Biochemist: The target is a helix-turn-helix type 11 domain-containing protein from unclassified Candidatus Nanohaloarchaea: MNQILNPTIEKIMDVLLDHPNVGYSKKELAEAAGISRSALYNSWETLEENKIVREKKKYGGTTLYRLNPDSDLVNHLGKIIDSEITAEKKEIEA

The starting nanobody, numbered sequentially, is: QVQLAESGGGLVQAGGSLRLSCAASGRRSRLDAMGWFRQAPGKERDFVAGIITIFENEYYADSVKGRFTITRDNYKNTLYLQMDSLKPEDTAVYYCKGLSLNLRSGRLTDVWGQGTLVTVSS

Predicted starting complex, target first:
């Protein structure tokens, strides 16, 4: 996780994690993350290599991308959160 | 930082329904999970229901399963708790809780609302 995270990637991931079912063009994702389009493009290979994004829909000449819920990285984040909620539930029932 | 504000509490007869709302606000308002807890007088705070943003997994305490429904409005970053078939033992102050995961450290940070009172009369 820390080897791929830089401030730009963190901003992109904040958008994707907050809106996991929303599809973005690259332009829209840069705008939502508050970064330049150049910064997004420079980060794109990292996002793809770590399978953080996936194609949601092609519409004309534009591809929409979303958070990839099946990536190992996203699943790891989800497991951390799930473990906390499960522990909170089990503490009450024990 | 993130602030949570509950609403929708009140007095209701047994068998009735209420819908609680929890609005999240603040500049860094990404919440990776949200949930409801309740505290009856003289008792410890108990888990009621929770939801994970990424996978939308829903969790319920056994005592409320089938009667309560947790939902989240991603657009408004608002959490809801629909409470049906209410019983006097559901009487408590209901608190909204948010969890935020720090991507760099892996640390979870929580935030609590101020609570909203639900009273279920027999």
């Amino acid at each position: 996780m820390n080897q791929i995270l830089n401030p730009t990637i963190e901003k992109i991931m904040d958008v994707l994690l907050d809106h996991p079912n929303v599809g973005y063009s690259k332009k829209e994702l840069a705008e939502a993350a508050g970064i330049s389009r150049s910064a997004l493009y420079n980060s794109w290979e990292t996002l793809e290599e770590n399978k953080i994004v996936r194609e949601k829909k092609k519409y004309g000449g534009t591809t929409l991308y979303r958070l990839n819920p099946d990536s190992d990285l996203v699943n790891h984040l989800g497991k951390i959160i799930d473990s906390e909620i499960t522990a909170e539930k089990k503490e009450i029932e024990a | 930082q993130v602030q949570l504000a509950e609403s929708g509490g009140g007095l209701v007869q047994a068998g009735g329904s209420l819908r609680l709302s929890c609005a999240a606000s603040g500049r860094r308002s990404r919440l990776d999970a949200m949930g409801w807890f309740r505290q009856a007088p003289g008792k410890e705070r108990d888990f009621v229901a929770g939801i994970i943003t990424i996978f939308e997994n829903e969790y319920y305490a056994d005592s409320v399963k089938g009667r309560f429904t947790i939902t989240r409005d991603n657009y408004k970053n608002t959490l809801y708790l629909q409470m049906d078939s209410l019983k006097p033992e559901d009487t408590a102050v209901y608190y909204c809780k948010g969890l935020s995961l720090n991507l760099r450290s892996g640390r979870l940070t929580d935030v609590w609302g101020q609570g909203t009172l639900v009273t279920v009369s027999s």

Structural biologist: Every structure and binding effect here is predicted from modelled interfaces, not measured.

Biochemist: The first trial is I54T+Y59D+L103N. In CDR2, Ile54 touches target Leu17, while Tyr59 meets target Ile85 and hydrogen-bonds to Asp82. CDR3's Leu103 contacts target Met13, Leu17 and Leu77. Is the variant predicted to be stickier?

Structural biologist: No, far less sticky, and no reliable pose emerges. Three hydrophobic contacts turn polar together, which probably costs too much. The starting design remains the incumbent.

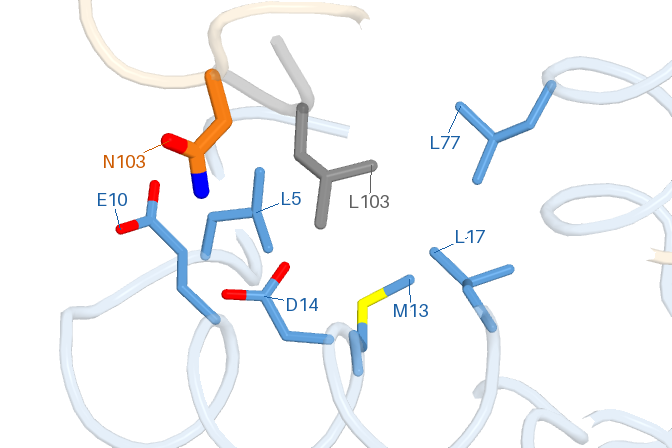
L103N overlaid on the earlier pose near target Met13, Leu17 and Leu77, with the old side chain gray, the new orange and target residues blue. These views use one predicted model apiece and draw its polar contacts as dashes; the text counts only contacts that most of the models share.

Biochemist: Next is A33F+I54V+L108I. CDR1's Ala33 grazes target Ile81 and Ile85, Ile54 touches target Leu17, and CDR3's Leu108 meets target Ile80 and Glu84. A predicted upgrade or downgrade?

Structural biologist: Neither; a sideways move, so the incumbent stays. Phe33 rests on target Ile85 and Val54 keeps Leu17, but Ile108 loses Ile80. Gains and losses may cancel.

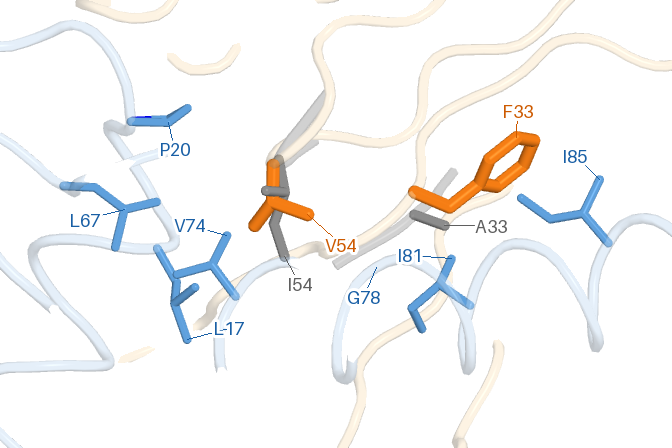
I54V and A33F near target Leu17, Ile81 and Ile85.

Biochemist: Take I54V+L101E, again changing the contact with target Leu17. CDR3's Leu101 lies against target Leu77 and Ile81. How does it fare in the predictions?

Structural biologist: Far worse, with no dependable pose. Val54 was tolerated in the previous trial, so suspicion falls on Glu101: burying a charge against hydrophobic side chains is costly.

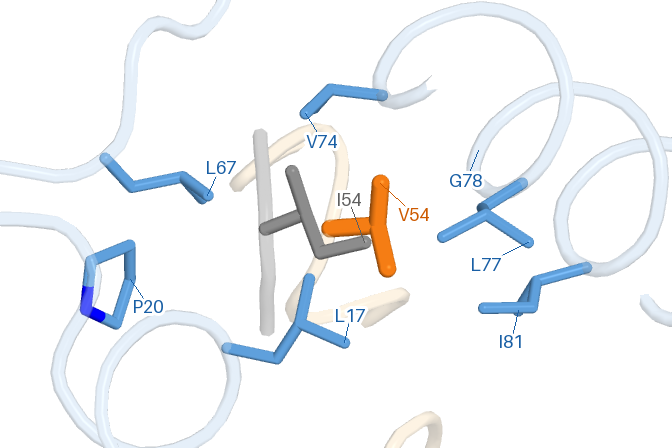
I54V superimposed on the earlier pose near target Leu17 and Pro20.

Biochemist: In D32E+Y59P+L108I, CDR1's Asp32 starts against target Ile81, Tyr59 against Asp82 and Ile85, and Leu108 against Ile80 and Glu84. Which way, if any, does predicted binding move?

Structural biologist: Downward, and the pose is uncertain. Proline cannot supply the tyrosine's hydrogen bond and may distort the backbone, though the other substitutions could contribute.

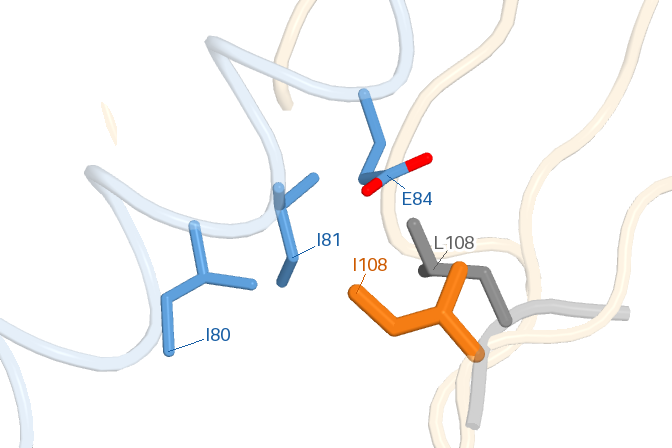
L108I beside target Ile80, Ile81 and Glu84.

Biochemist: Now F55W+G106L. CDR2's Phe55 covers target Val74, Asn75 and Gly78, while CDR3's Gly106 hardly reaches target Ile80. Favourable or unfavourable, as modelled?

Structural biologist: Favourable; this becomes the incumbent. Trp55 covers target Asn75, Gly78 and Lys79, and Leu106 settles against Ile80. Both plausibly bury more of the helix surface, so neither gets sole credit.

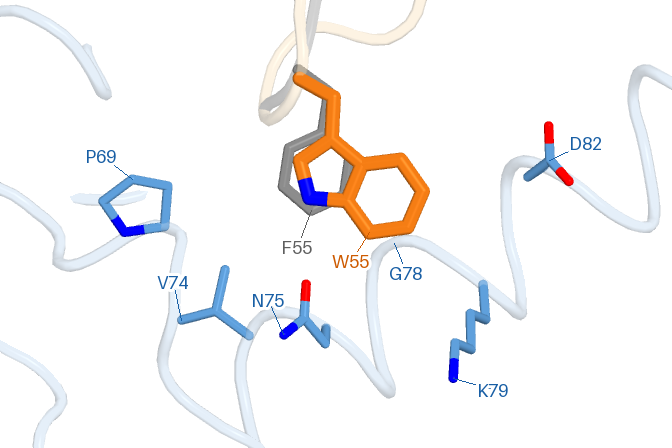
F55W near target Val74, Asn75, Gly78 and Lys79.

Biochemist: Consider R30W+Y59L+L101W. CDR1's Arg30 forms a salt bridge with target Asp14 and touches Leu17 and Asp18. Tyr59 engages target Asp82 and Ile85, and Leu101 meets Leu77 and Ile81. Should we expect a stickier binder?

Structural biologist: No, a much less sticky one, without a trustworthy pose. The new side chains cannot make the salt bridge or Tyr59's hydrogen bond, and Trp101 may be too bulky.

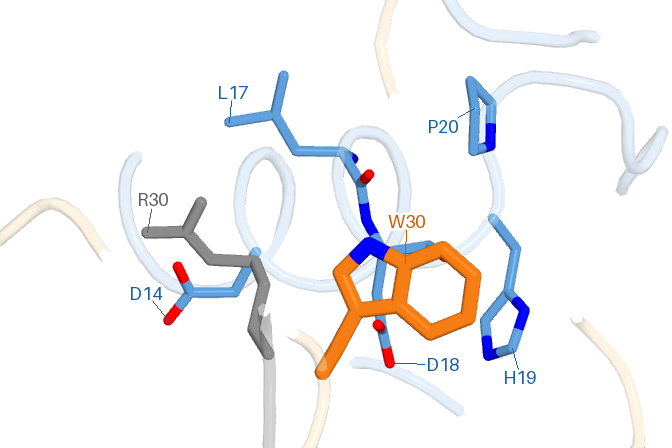
R30W overlaid on the earlier pose near target Asp14, Leu17 and Asp18.

Biochemist: What about A33P+E56R+Y59N? Ala33 brushes target Ile81 and Ile85, CDR2's Glu56 hydrogen-bonds to target Asn21, and Tyr59 spans Asp82 and Ile85. Is a binding upgrade or downgrade predicted?

Structural biologist: A large downgrade, with no convincing pose to inspect. Losing the Tyr59 ring is one possible cause, and backbone strain from Pro33 another.

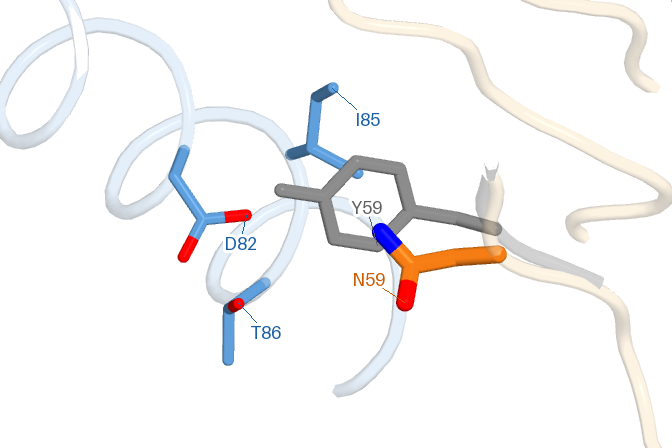
Y59N beside target Asp82, Ile85 and Thr86.

Biochemist: Next, I52V+T53V+L99Y. In CDR2, Ile52 touches target Ile81, Asp82 and Ile85, and Thr53 touches Pro20. CDR3's Leu99 meets target Glu84. How does the prediction compare with the incumbent's?

Structural biologist: It fares better and takes over. Both valines preserve the old contacts, while Tyr99 extends across target Glu84, Ile85 and Glu88, hydrogen-bonding to Glu88. A ring with a hydroxyl seems suited to that mixed surface, although its contribution isn't isolated.

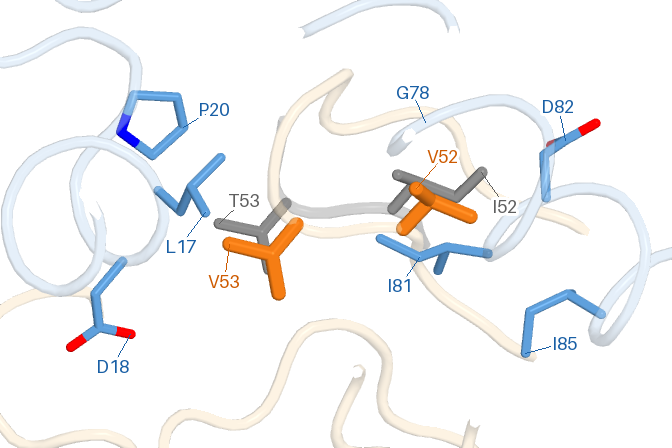
I52V and T53V near target Pro20, Ile81, Asp82 and Ile85.

Biochemist: Y99D+L108K replaces that tyrosine, along with the leucine touching target Ile80, Ile81 and Glu84. In what direction, if any, is binding expected to go?

Structural biologist: Sharply downward. Asp99 puts a negative charge near target Glu88, and Lys108 retains only Glu84. Repulsion and lost hydrophobic contact probably both hurt.

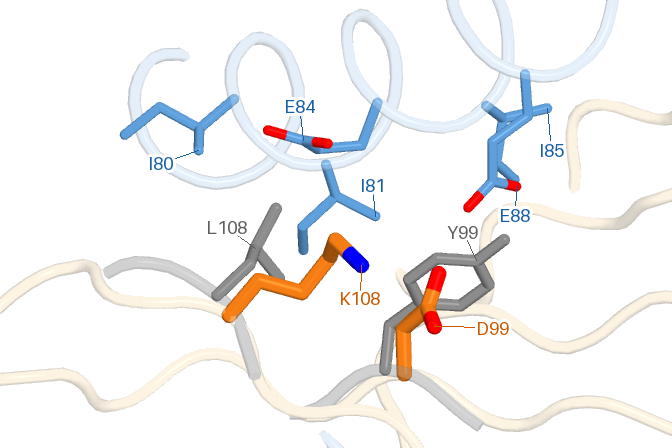
L108K and Y99D near target Ile80, Glu84, Ile85 and Glu88.

Biochemist: Then L31V+L101E+L103V. CDR1's Leu31 skims target Asp18, Leu101 contacts Leu77 and Ile81, and Leu103 contacts Met13, Leu17 and Leu77. Is the computed effect favourable?

Structural biologist: Strongly unfavourable. Val31 changes little, but Glu101 sits against target Leu77 and Ile80, and Val103 leaves the hydrophobic patch for Glu10. That patch appears to prefer both leucines.

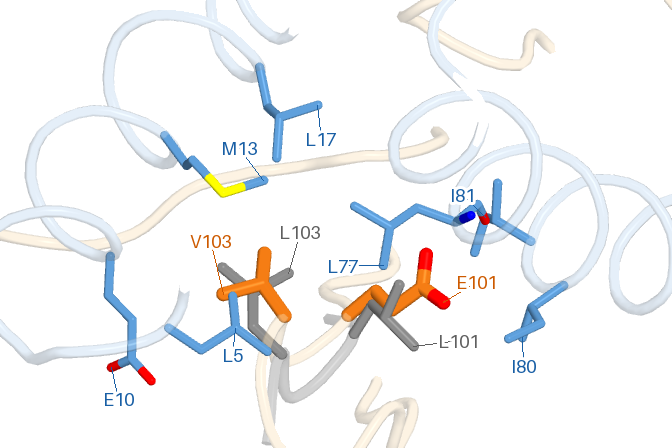
L103V and L101E near target Glu10, Met13, Leu17, Leu77 and Ile80.

Biochemist: In M34L+E56G+S100R, neither CDR1's Met34 nor CDR3's Ser100 has a consistent target contact, while Glu56 hydrogen-bonds to target Asn21. Stickier, according to the predictions?

Structural biologist: Yes, stickier, making it the incumbent. Arg100 forms a salt bridge with target Asp14, while Leu34 and Gly56 make no lasting contact. The added charge pair is a plausible explanation, and the Asn21 bond seems dispensable.

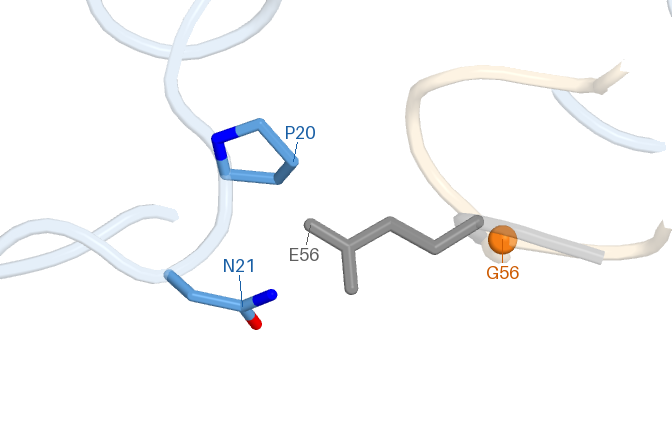
E56G beside target Pro20 and Asn21.

Biochemist: Now L31P+I54V+L108T. Leu31 grazes target Asp18, Ile54 now reaches Leu17, Leu67 and Gly78, and Leu108 meets Ile80 and Glu84. Upgrade or downgrade in the model?

Structural biologist: A steep downgrade. Val54 shifts to target Pro20, and Thr108 hydrogen-bonds to Glu84 but abandons Ile80. Pro31 makes no regular contact, and the neighbouring Arg30 loses its salt bridge to target Asp14, perhaps because proline reshapes the loop.

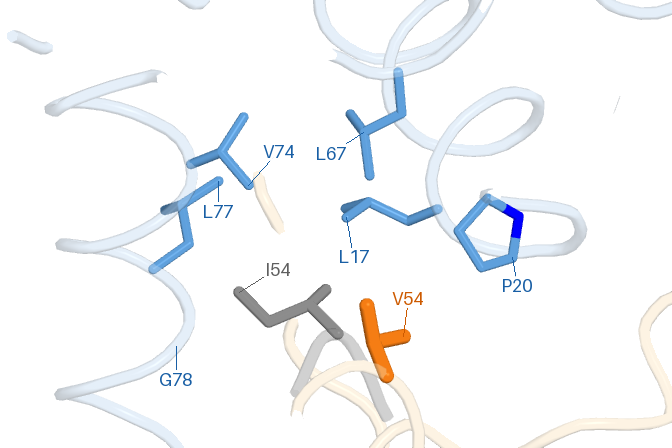
I54V near target Leu17, Pro20, Leu67 and Gly78.

Biochemist: Take V52Y+R104K. Val52 contacts target Ile81, Asp82 and Ile85. CDR3's Arg104 pairs with target Glu10, touches Leu5 and makes a backbone hydrogen bond with Asn2. How is it predicted to fare?

Structural biologist: Much worse. Tyr52 keeps those contacts and adds a hydrogen bond to target Asp82, but Lys104 loses Glu10 and only brushes Asn2 and Leu5. Arginine's reach may matter, or the tyrosine may crowd the interface.

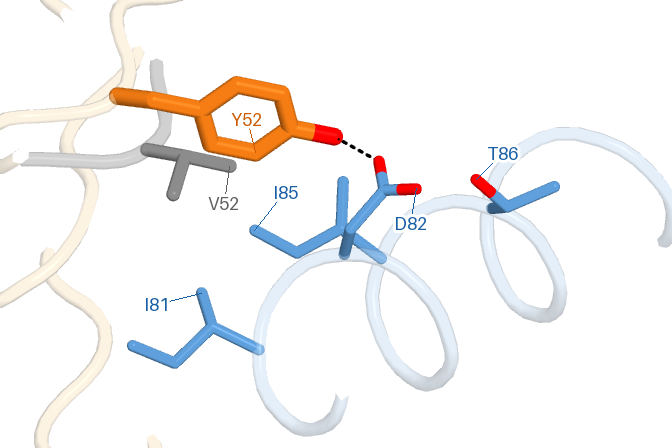
V52Y near target Ile81, Asp82 and Ile85.

Biochemist: Next comes W55F+L108I+D110P. Trp55 hydrogen-bonds to target Asn75 and covers Gly78, Lys79 and Asp82. Leu108 touches target Ile80 and Glu84, and CDR3's Asp110 has no stable contact. Does predicted binding shift?

Structural biologist: It stays about level, and the incumbent stands. Phe55 covers the same residues without the hydrogen bond, Ile108 keeps its neighbours and adds target Ile81, and Pro110 stays clear. Either aromatic ring seems adequate at 55.

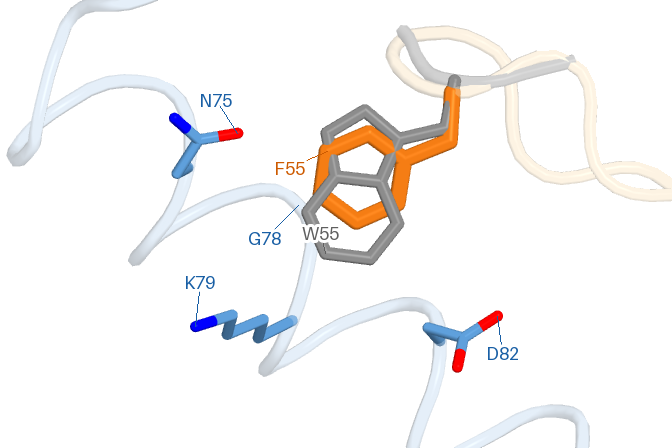
W55F near target Asn75, Gly78, Lys79 and Asp82.

Biochemist: Consider A33I+Y59I+L101V. Ala33 now rests on target Ile85, Tyr59 hydrogen-bonds to Asp82 and touches Ile85 and Thr86, and Leu101 meets Leu77 and Ile81. Favourable or unfavourable for modelled binding?

Structural biologist: Very unfavourable. Ile33 moves to target Ile81 and Glu84, Ile59 scarcely reaches Ile85 and Lys89, and Val101 exchanges Ile81 for Ile80. The framework's Phe37 and Phe47 lose contacts too. Hydrophobicity alone apparently cannot replace fit.

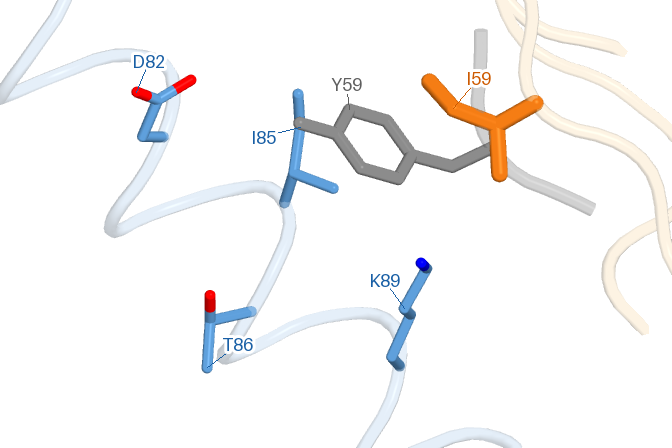
Y59I near target Asp82, Ile85, Thr86 and Lys89.

Biochemist: In D32H+R100I, Asp32 starts against target Ile81, and Arg100 pairs with target Asp14. Is this computed to be stickier?

Structural biologist: No, less sticky. His32 keeps target Ile81 and adds Leu17, but Ile100 has no persistent contact. That fits a useful salt bridge at 100, though histidine may share the blame.

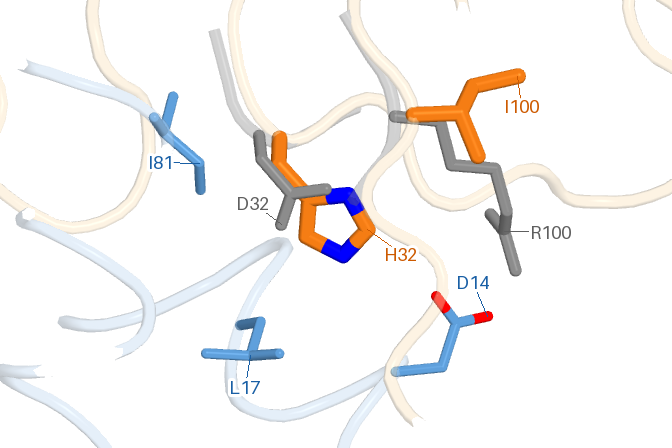
D32H and R100I near target Asp14, Leu17 and Ile81.

Biochemist: Which design comes out best overall?

Structural biologist: The one combining F55W+G106L, I52V+T53V+L99Y and M34L+E56G+S100R. It has a confidently modelled interface and is predicted to bind far better than the start: QVQLAESGGGLVQAGGSLRLSCAASGRRSRLDALGWFRQAPGKERDFVAGIVVIWGNEYYADSVKGRFTITRDNYKNTLYLQMDSLKPEDTAVYYCKGYRLNLRSLRLTDVWGQGTLVTVSS

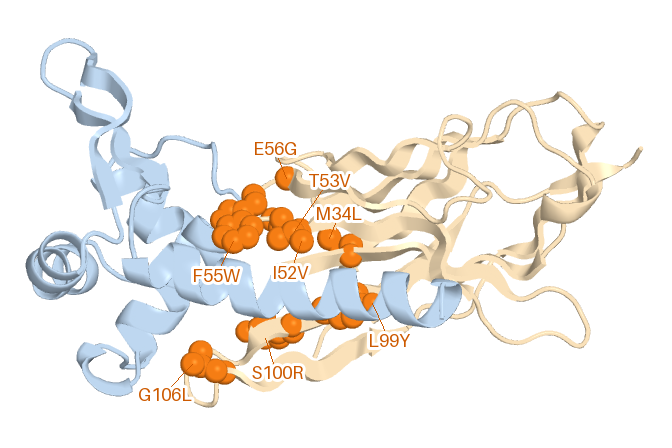
The final complex, with the target pale blue, the binder pale orange and side chains that differ from the start as orange spheres.

Biochemist: So what does this target want from a binder?

Structural biologist: The predictions favor well-fitted hydrophobic side chains on its helices: Leu101 and Leu103 over target Met13, Leu17, Leu77 and Ile81, and Leu106 with leucine or isoleucine at 108 against target Ile80. They favor valine at 52, an aromatic ring at 55 over target Gly78, and tyrosines at 59 and 99 that cover target Ile85 while hydrogen-bonding to Asp82 and Glu88. Arginines at 30, 100 and 104 complement target Asp14 and Glu10.

They disfavor charged or polar replacements for those leucines, an acid facing target Glu88, and proline beside the binder's Arg30. Every variant replacing Tyr59 or Leu101 does worse, even with hydrophobic substitutes. Since substitutions always come in groups, each single-position preference remains an inference.